Side-chain swaps in a minibinder against very-short-patch-repair endonuclease

The target was very-short-patch-repair endonuclease from the Terrabacteria group, possibly a single domain of it: MRLILVQAGLPEPELNWTLRTGTGAFVARLDMAWPPHRVAIEYDGRQHADPDQFRRDADRWRAISAEGWTLVRVLAHHLETPHHGIVTPVRRALDQARIR

The starting minibinder was: SAEEIEEIIEYLKEHLEYLIDFYKEVKRAYDNGDNELFVVPRANGEEVVATPEQLLEILTKAMDNTIDEIEMFSEMLEELQ

Predicted complex (target, then binder):
């Protein structure tokens, strides 16, 4: 991720950067950040439902947003299932065969 | 095999639960005006940058497709039994 962003001409990010409030209170540690622009990137590797983890993540992301930051969340997996690539083409072919 | 189809259905149901919970999270972010962007990998290998509003649309389609797949595999399982 970092090398690709730098090769695209983006500024060098800060790694493992600590976000604090204006009074110094801890908000979050950000894996990759551009503090002057208030932008951060995080990978979201979650694949299975866990309501407590979703709530904790949402609270964290809200706190980051409250400090005027934009969080870019990179999803690690397709929201489409692996079988989507098989089922959809087959379904389309069957539908076309029925029309004839 | 029936066992393979059962495993696929179980995976799809877990995936649907994830999609529903993620939809609720993104809806909350949209309603509150949170500053979030999402990089969404697609099945064709491309990545799409989405706002919360755009991601809600993607999630809706993904949930509908997952439901259709569960129904299809459930019918296949019944034919094997």
């Amino acid at each position: 991720m970092r090398l690709i962003l730098v090769q695209a001409g983006l500024p060098e990010p800060e790694l493992n950067w600590t976000l604090r409030t204006g009074t110094g209170a801890f908000v979050a540690r950000l894996d990759m950040a551009w503090p002057p622009h208030r932008v951060a990137i995080e990978y979201d590797g979650r694949q299975h439902a866990d309501p407590d983890q979703f709530r904790r993540d949402a609270d964290r992301w809200r706190a980051i947003s409250a400090e005027g930051w934009t969080l870019v969340r990179v999803l690690a997996h397709h929201l489409e299932t692996p079988h989507h690539g098989i089922v959809t083409p087959v379904r389309r072919a069957l539908d076309q065969a029925r029309i004839r | 095999s029936a066992e393979e189809i059962e495993e696929i259905i179980e995976y799809l149901k877990e995936h649907l639960e994830y999609l529903i919970d993620f939809y609720k999270e993104v809806k909350r972010a949209y309603d509150n005006g949170d500053n979030e962007l999402f990089v969404v990998p697609r099945a064709n290998g491309e990545e799409v940058v989405a706002t919360p509003e755009q991601l809600l649309e993607i999630l809706t389609k993904a949930m509908d497709n997952t439901i259709d797949e569960i129904e299809m595999f459930s019918e296949m399982l019944e034919e094997l039994q």

Every structure and every statement about binding here came from computation, with nothing measured.

N65E, in the binder's second helix, was predicted to strengthen binding. Asn65 had made no steady contact, whereas glutamate lay against the target's His84 and hydrogen-bonded to it. The extra methylene probably brought a good acceptor within reach of the imidazole. This variant became the template, the design on which further swaps were made.

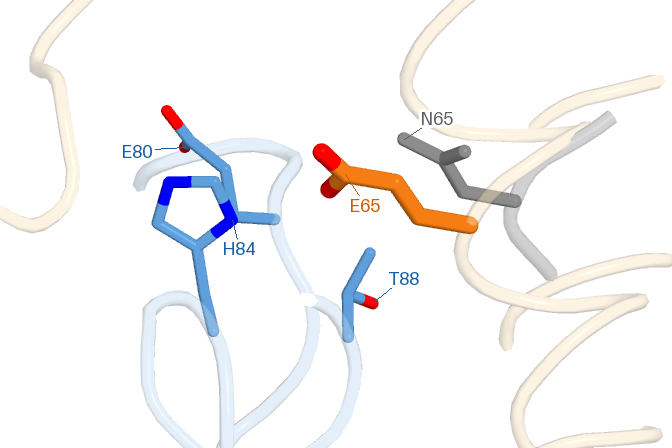
N65E beside target Glu80, His84 and Thr88, with the old side chain gray, the new one orange and target residues blue. Here and below, any dashes link polar atoms that lie close in one sampled model; some don't hold up in repeat predictions, and the text doesn't count them.

F73Y, farther along that helix, left predicted binding about the same. Phe73 had only grazed the target's His83 and Val87, and tyrosine rested against Val87. The added hydroxyl found no hydrogen-bond partner on the target, and the template kept phenylalanine.

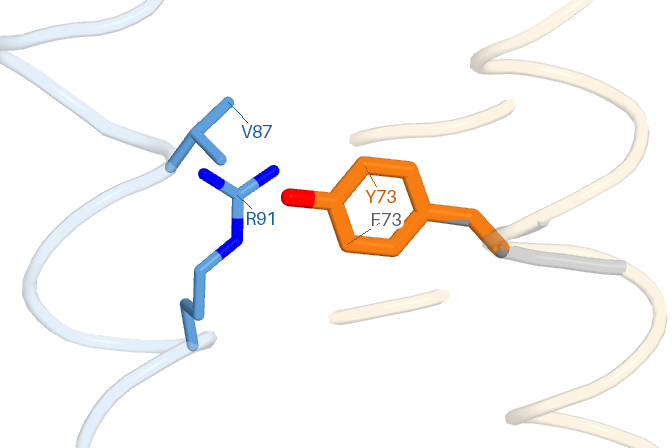
F73Y with target Val87 and Arg91, the old binder overlaid on the new pose.

With L59K, also in the second helix, predicted binding was far weaker. Leu59 had sat against the target's Leu79, and the lysine variant could not be placed reliably on the target. A charge in this hydrophobic contact would likely be costly to bury. Leucine stayed.

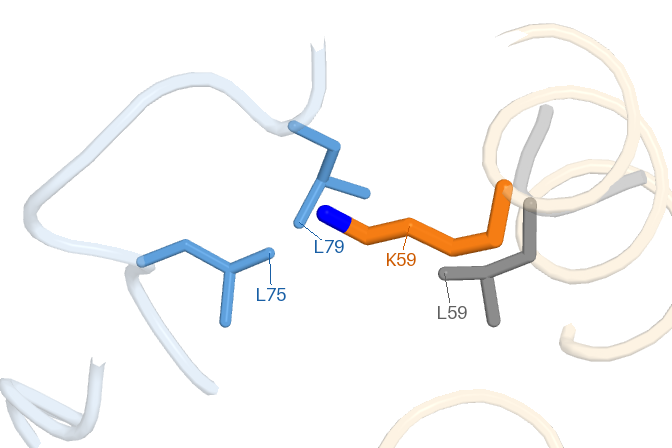
L59K with target Leu75 and Leu79, the variant overlaid on the earlier pose.

N35P, in the loop before the binder's first strand, was predicted to weaken binding. Asn35 had touched the target's Thr70 and used its backbone to hydrogen-bond with Ser65 and Leu71; proline merely brushed all three. Proline lacks an amide hydrogen and restricts the backbone, which probably spoiled the start of the strand pairing. It was dropped.

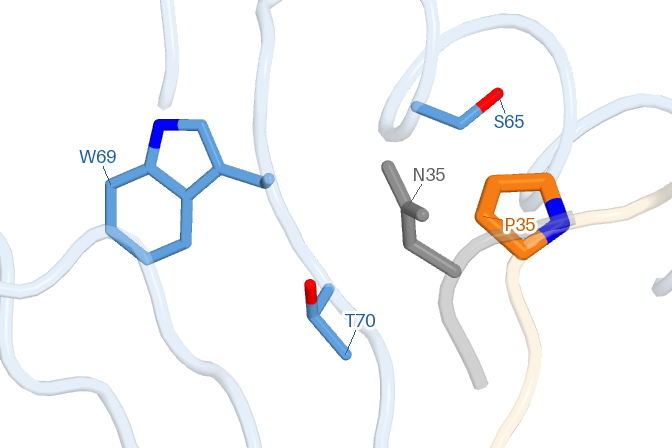
N35P with target Ser65, Trp69 and Thr70.

The L55Y variant was predicted to bind much more weakly and was discarded. Leu55, in the second helix, had made only glancing contact with the target's Leu79, yet tyrosine left no credible model of the complex. So small a contact hardly explained the loss; the larger ring may have crowded the interface or the binder's own core.

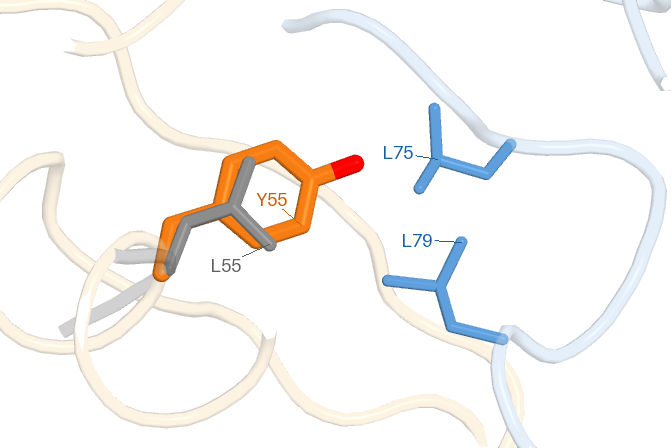
L55Y with target Leu75 and Leu79, the variant superposed on the earlier pose.

R42T, at the end of the first strand, sharply weakened predicted binding. Arg42 had formed a salt bridge with the target's Glu80, and with threonine the binder's placement became uncertain. A short, neutral side chain could not replace that charge pair, a plausible cause of the loss. Arginine was retained.

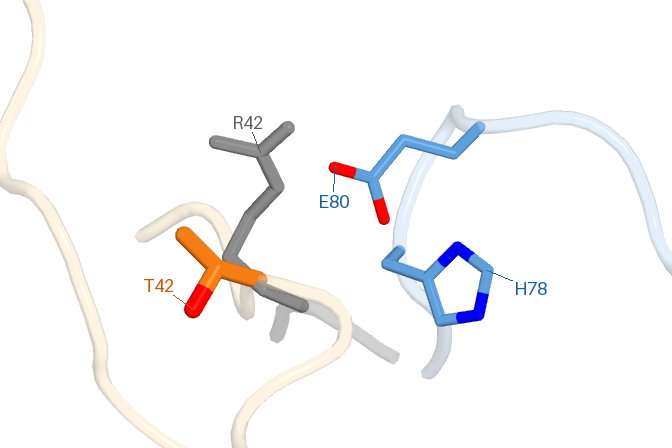
R42T with target His78 and Glu80.

Predicted binding was also far weaker with P41A, one residue earlier. Pro41 had nestled against the target's Leu75, His77 and His78, while the alanine variant gave no dependable pose. The ring presumably both filled that space and held the strand's end in shape, so the template kept it.

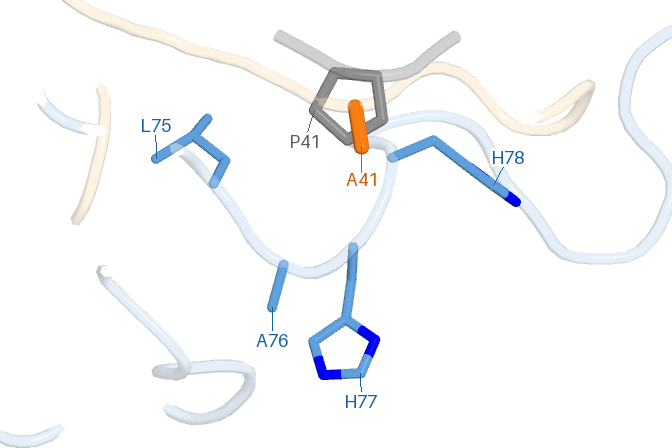
P41A with target Leu75, Ala76, His77 and His78, the variant set onto the earlier pose.

D21Y, in the first helix, made predicted binding stronger. Asp21 had touched only the target's Phe54, but tyrosine spread across Ala49, Pro51 and Phe54. An aromatic face likely suited this nonpolar patch better than a carboxylate. Nearby, the binder's Tyr18 gained a hydrogen bond to the backbone of target Arg46, and its Arg28 a salt bridge to Asp59. Tyr21 joined the template.

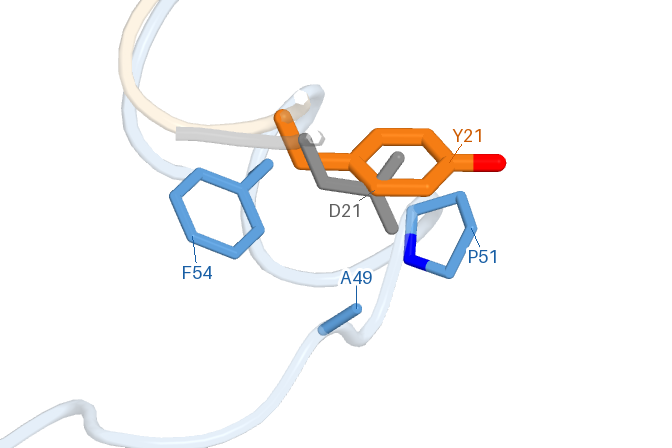
D21Y with target Ala49, Pro51 and Phe54.

F38Y, in the middle of the first strand, was predicted to weaken binding greatly and was rejected. Both phenylalanine and tyrosine lay against the target's Arg73, so the contacts offered no explanation. One possibility was that the hydroxyl ended up buried without a partner.

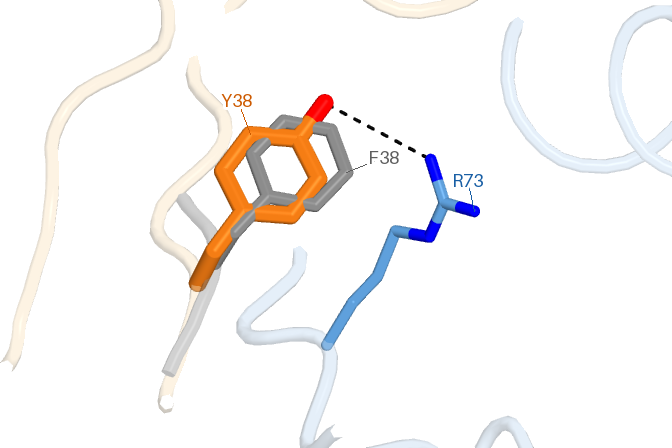
F38Y with target Arg73.

A43H, in the loop after that strand, made no real difference to predicted binding. Ala43 had touched the target's His78 and Glu80, with a backbone hydrogen bond to Glu80. Histidine also reached Thr81 and His84 and hydrogen-bonded to the backbone of Glu80 and Thr81, while the binder's Tyr11 lost touch with Pro82. The new polar contacts may only have repaid the cost of displacing water, and alanine remained.

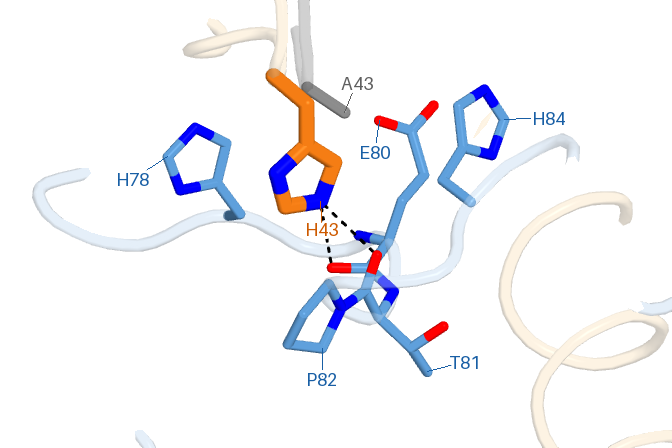
A43H with target His78, Glu80, Thr81, Pro82 and His84.

Predicted binding was essentially unchanged by Y11D, in the first helix. Tyr11 had leaned on the target's Pro82; aspartate instead hydrogen-bonded to His83, and the binder's His15 picked up contacts with Glu80 and Pro82. One set of interactions seemed to substitute for the other, and the swap was not carried forward.

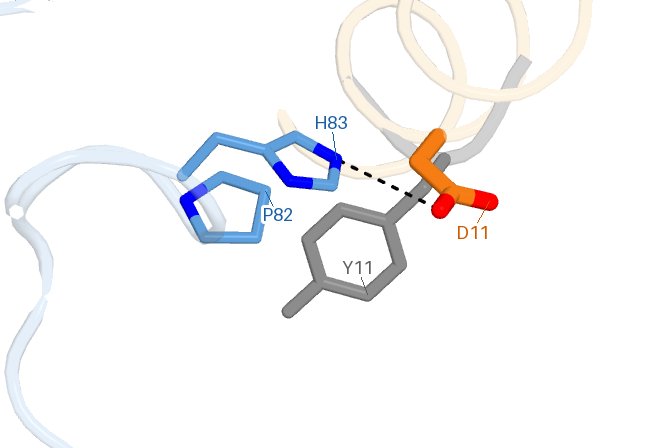
Y11D with target Pro82 and His83.

The Y21I variant was predicted to bind more weakly than the template. Isoleucine touched the same target residues as tyrosine, Ala49, Pro51 and Phe54, but the hydrogen bond from the binder's Tyr18 to the Arg46 backbone disappeared. With tyrosine ahead of both aspartate and isoleucine, the patch seemed to favor a broad, flat ring over hydrophobicity alone. Tyr21 stayed.

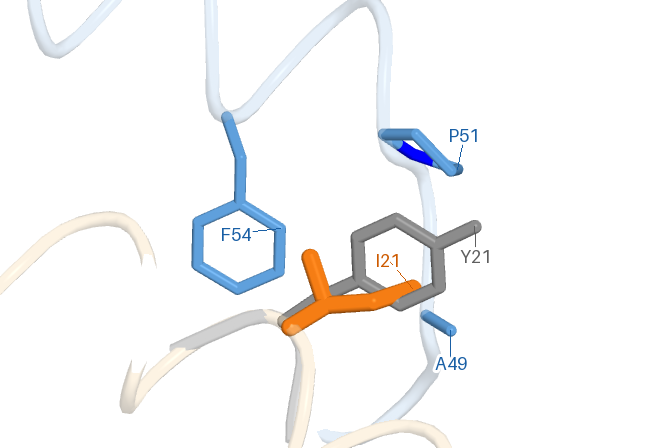
Y21I with target Ala49, Pro51 and Phe54.

E14L, also in the first helix, had no appreciable effect on predicted binding. Neither glutamate nor leucine made steady contact with the target, so the added hydrophobic surface apparently had nothing to cover. The template was left alone.

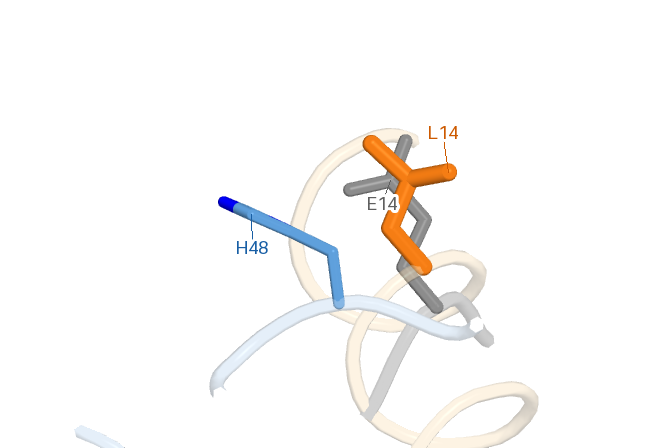
E14L with target His48.

With R28K, later in that helix, predicted binding held level. Arg28 had touched the target's Ala58 and formed a salt bridge with Asp59, but it also sat near the positively charged Arg62. Lysine gave up all of these and just skimmed Arg55. Attraction and repulsion may have roughly cancelled, and arginine was kept.

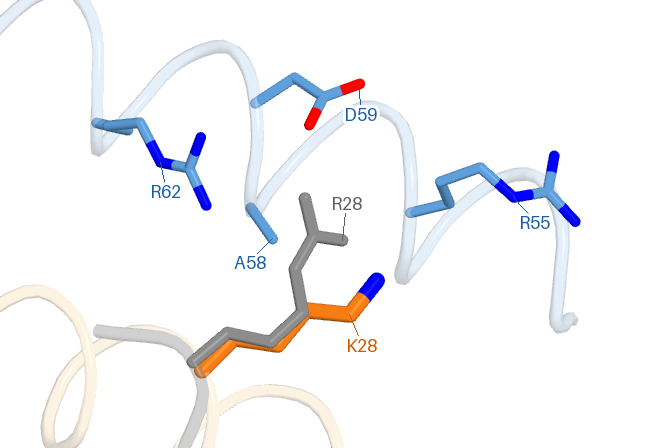
R28K with target Arg55, Ala58, Asp59 and Arg62.

E36I, at the start of the first strand, was predicted to strengthen binding. Glu36 had touched the target's Trp61 and formed a salt bridge with Arg73. Isoleucine surrendered the charge pair but fitted against Trp61, Leu71 and Arg73. Covering this largely hydrophobic surface was probably worth more than the salt bridge, and a beta-branched residue also suits a strand. Ile36 entered the template.

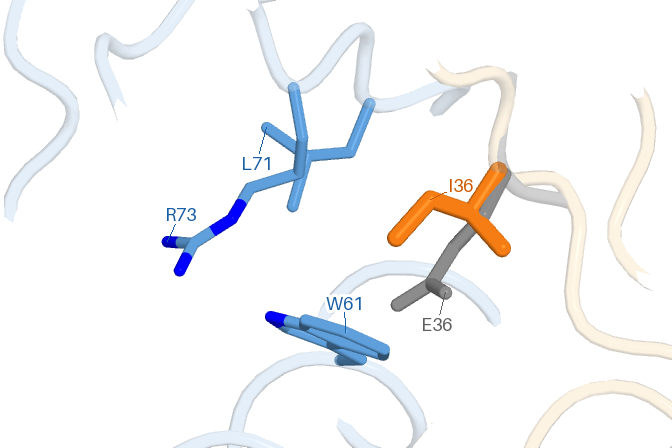
E36I with target Trp61, Leu71 and Arg73.

A29Y, in the first helix, weakened predicted binding. Ala29 had rested on the target's Trp61. Tyrosine kept that contact, reached Ala58 and hydrogen-bonded to Arg73, and the binder's Glu25 gained a salt bridge to Arg73. However, Glu25 lost contact with target Phe54, and binder Arg28 with Ala58, suggesting that the bulky ring displaced its neighbors. Alanine was retained.

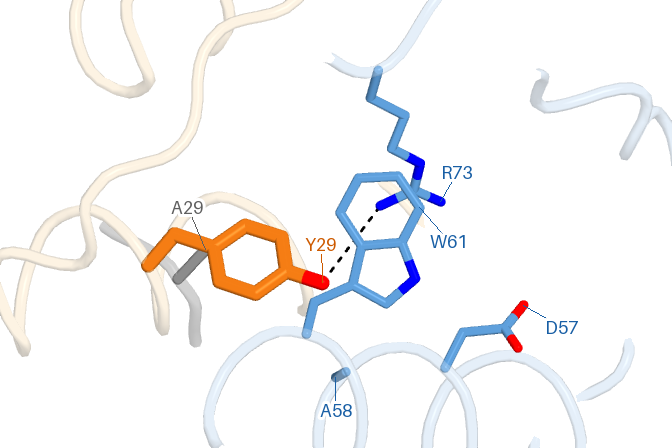
A29Y with target Asp57, Ala58, Trp61 and Arg73.

The best design overall carried D21Y+E36I+N65E. It was predicted to bind far more tightly than the start, with a confidently modelled interface.

Its sequence was: SAEEIEEIIEYLKEHLEYLIYFYKEVKRAYDNGDNILFVVPRANGEEVVATPEQLLEILTKAMDETIDEIEMFSEMLEELQ

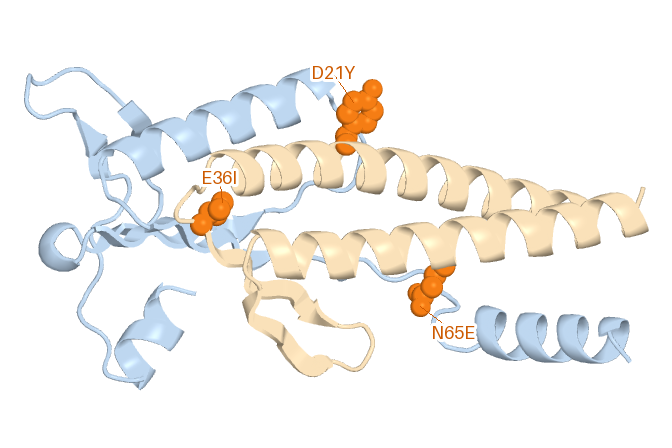
The final complex, with the target pale blue, the binder pale orange and side chains that differ from the start shown as orange spheres.

Taken together, the predictions favored a binder that paired its backbone, from Asn35 to Val39, with the target's Leu71, Arg73 and Leu75. That stretch did best without proline at 35, with isoleucine at 36 against target Trp61 and Leu71, and with phenylalanine at 38. It ended in Pro41 against target Leu75, His77 and His78, and Arg42 paired with Glu80. On the binder's helices, the models preferred an aromatic ring at 21 over target Ala49, Pro51 and Phe54, a small residue at 29 against Trp61, leucines at 55 and 59 near Leu79, and glutamate at 65 to reach His84.

The predictions disfavored a charge at binder position 59, extra bulk at 29 or 55, a hydroxyl at 38, and the loss of Pro41 or Arg42. Positions 11, 14, 28, 43 and 73 tolerated the swaps tried without gaining from them, so extra contacts alone were no guarantee of tighter predicted binding.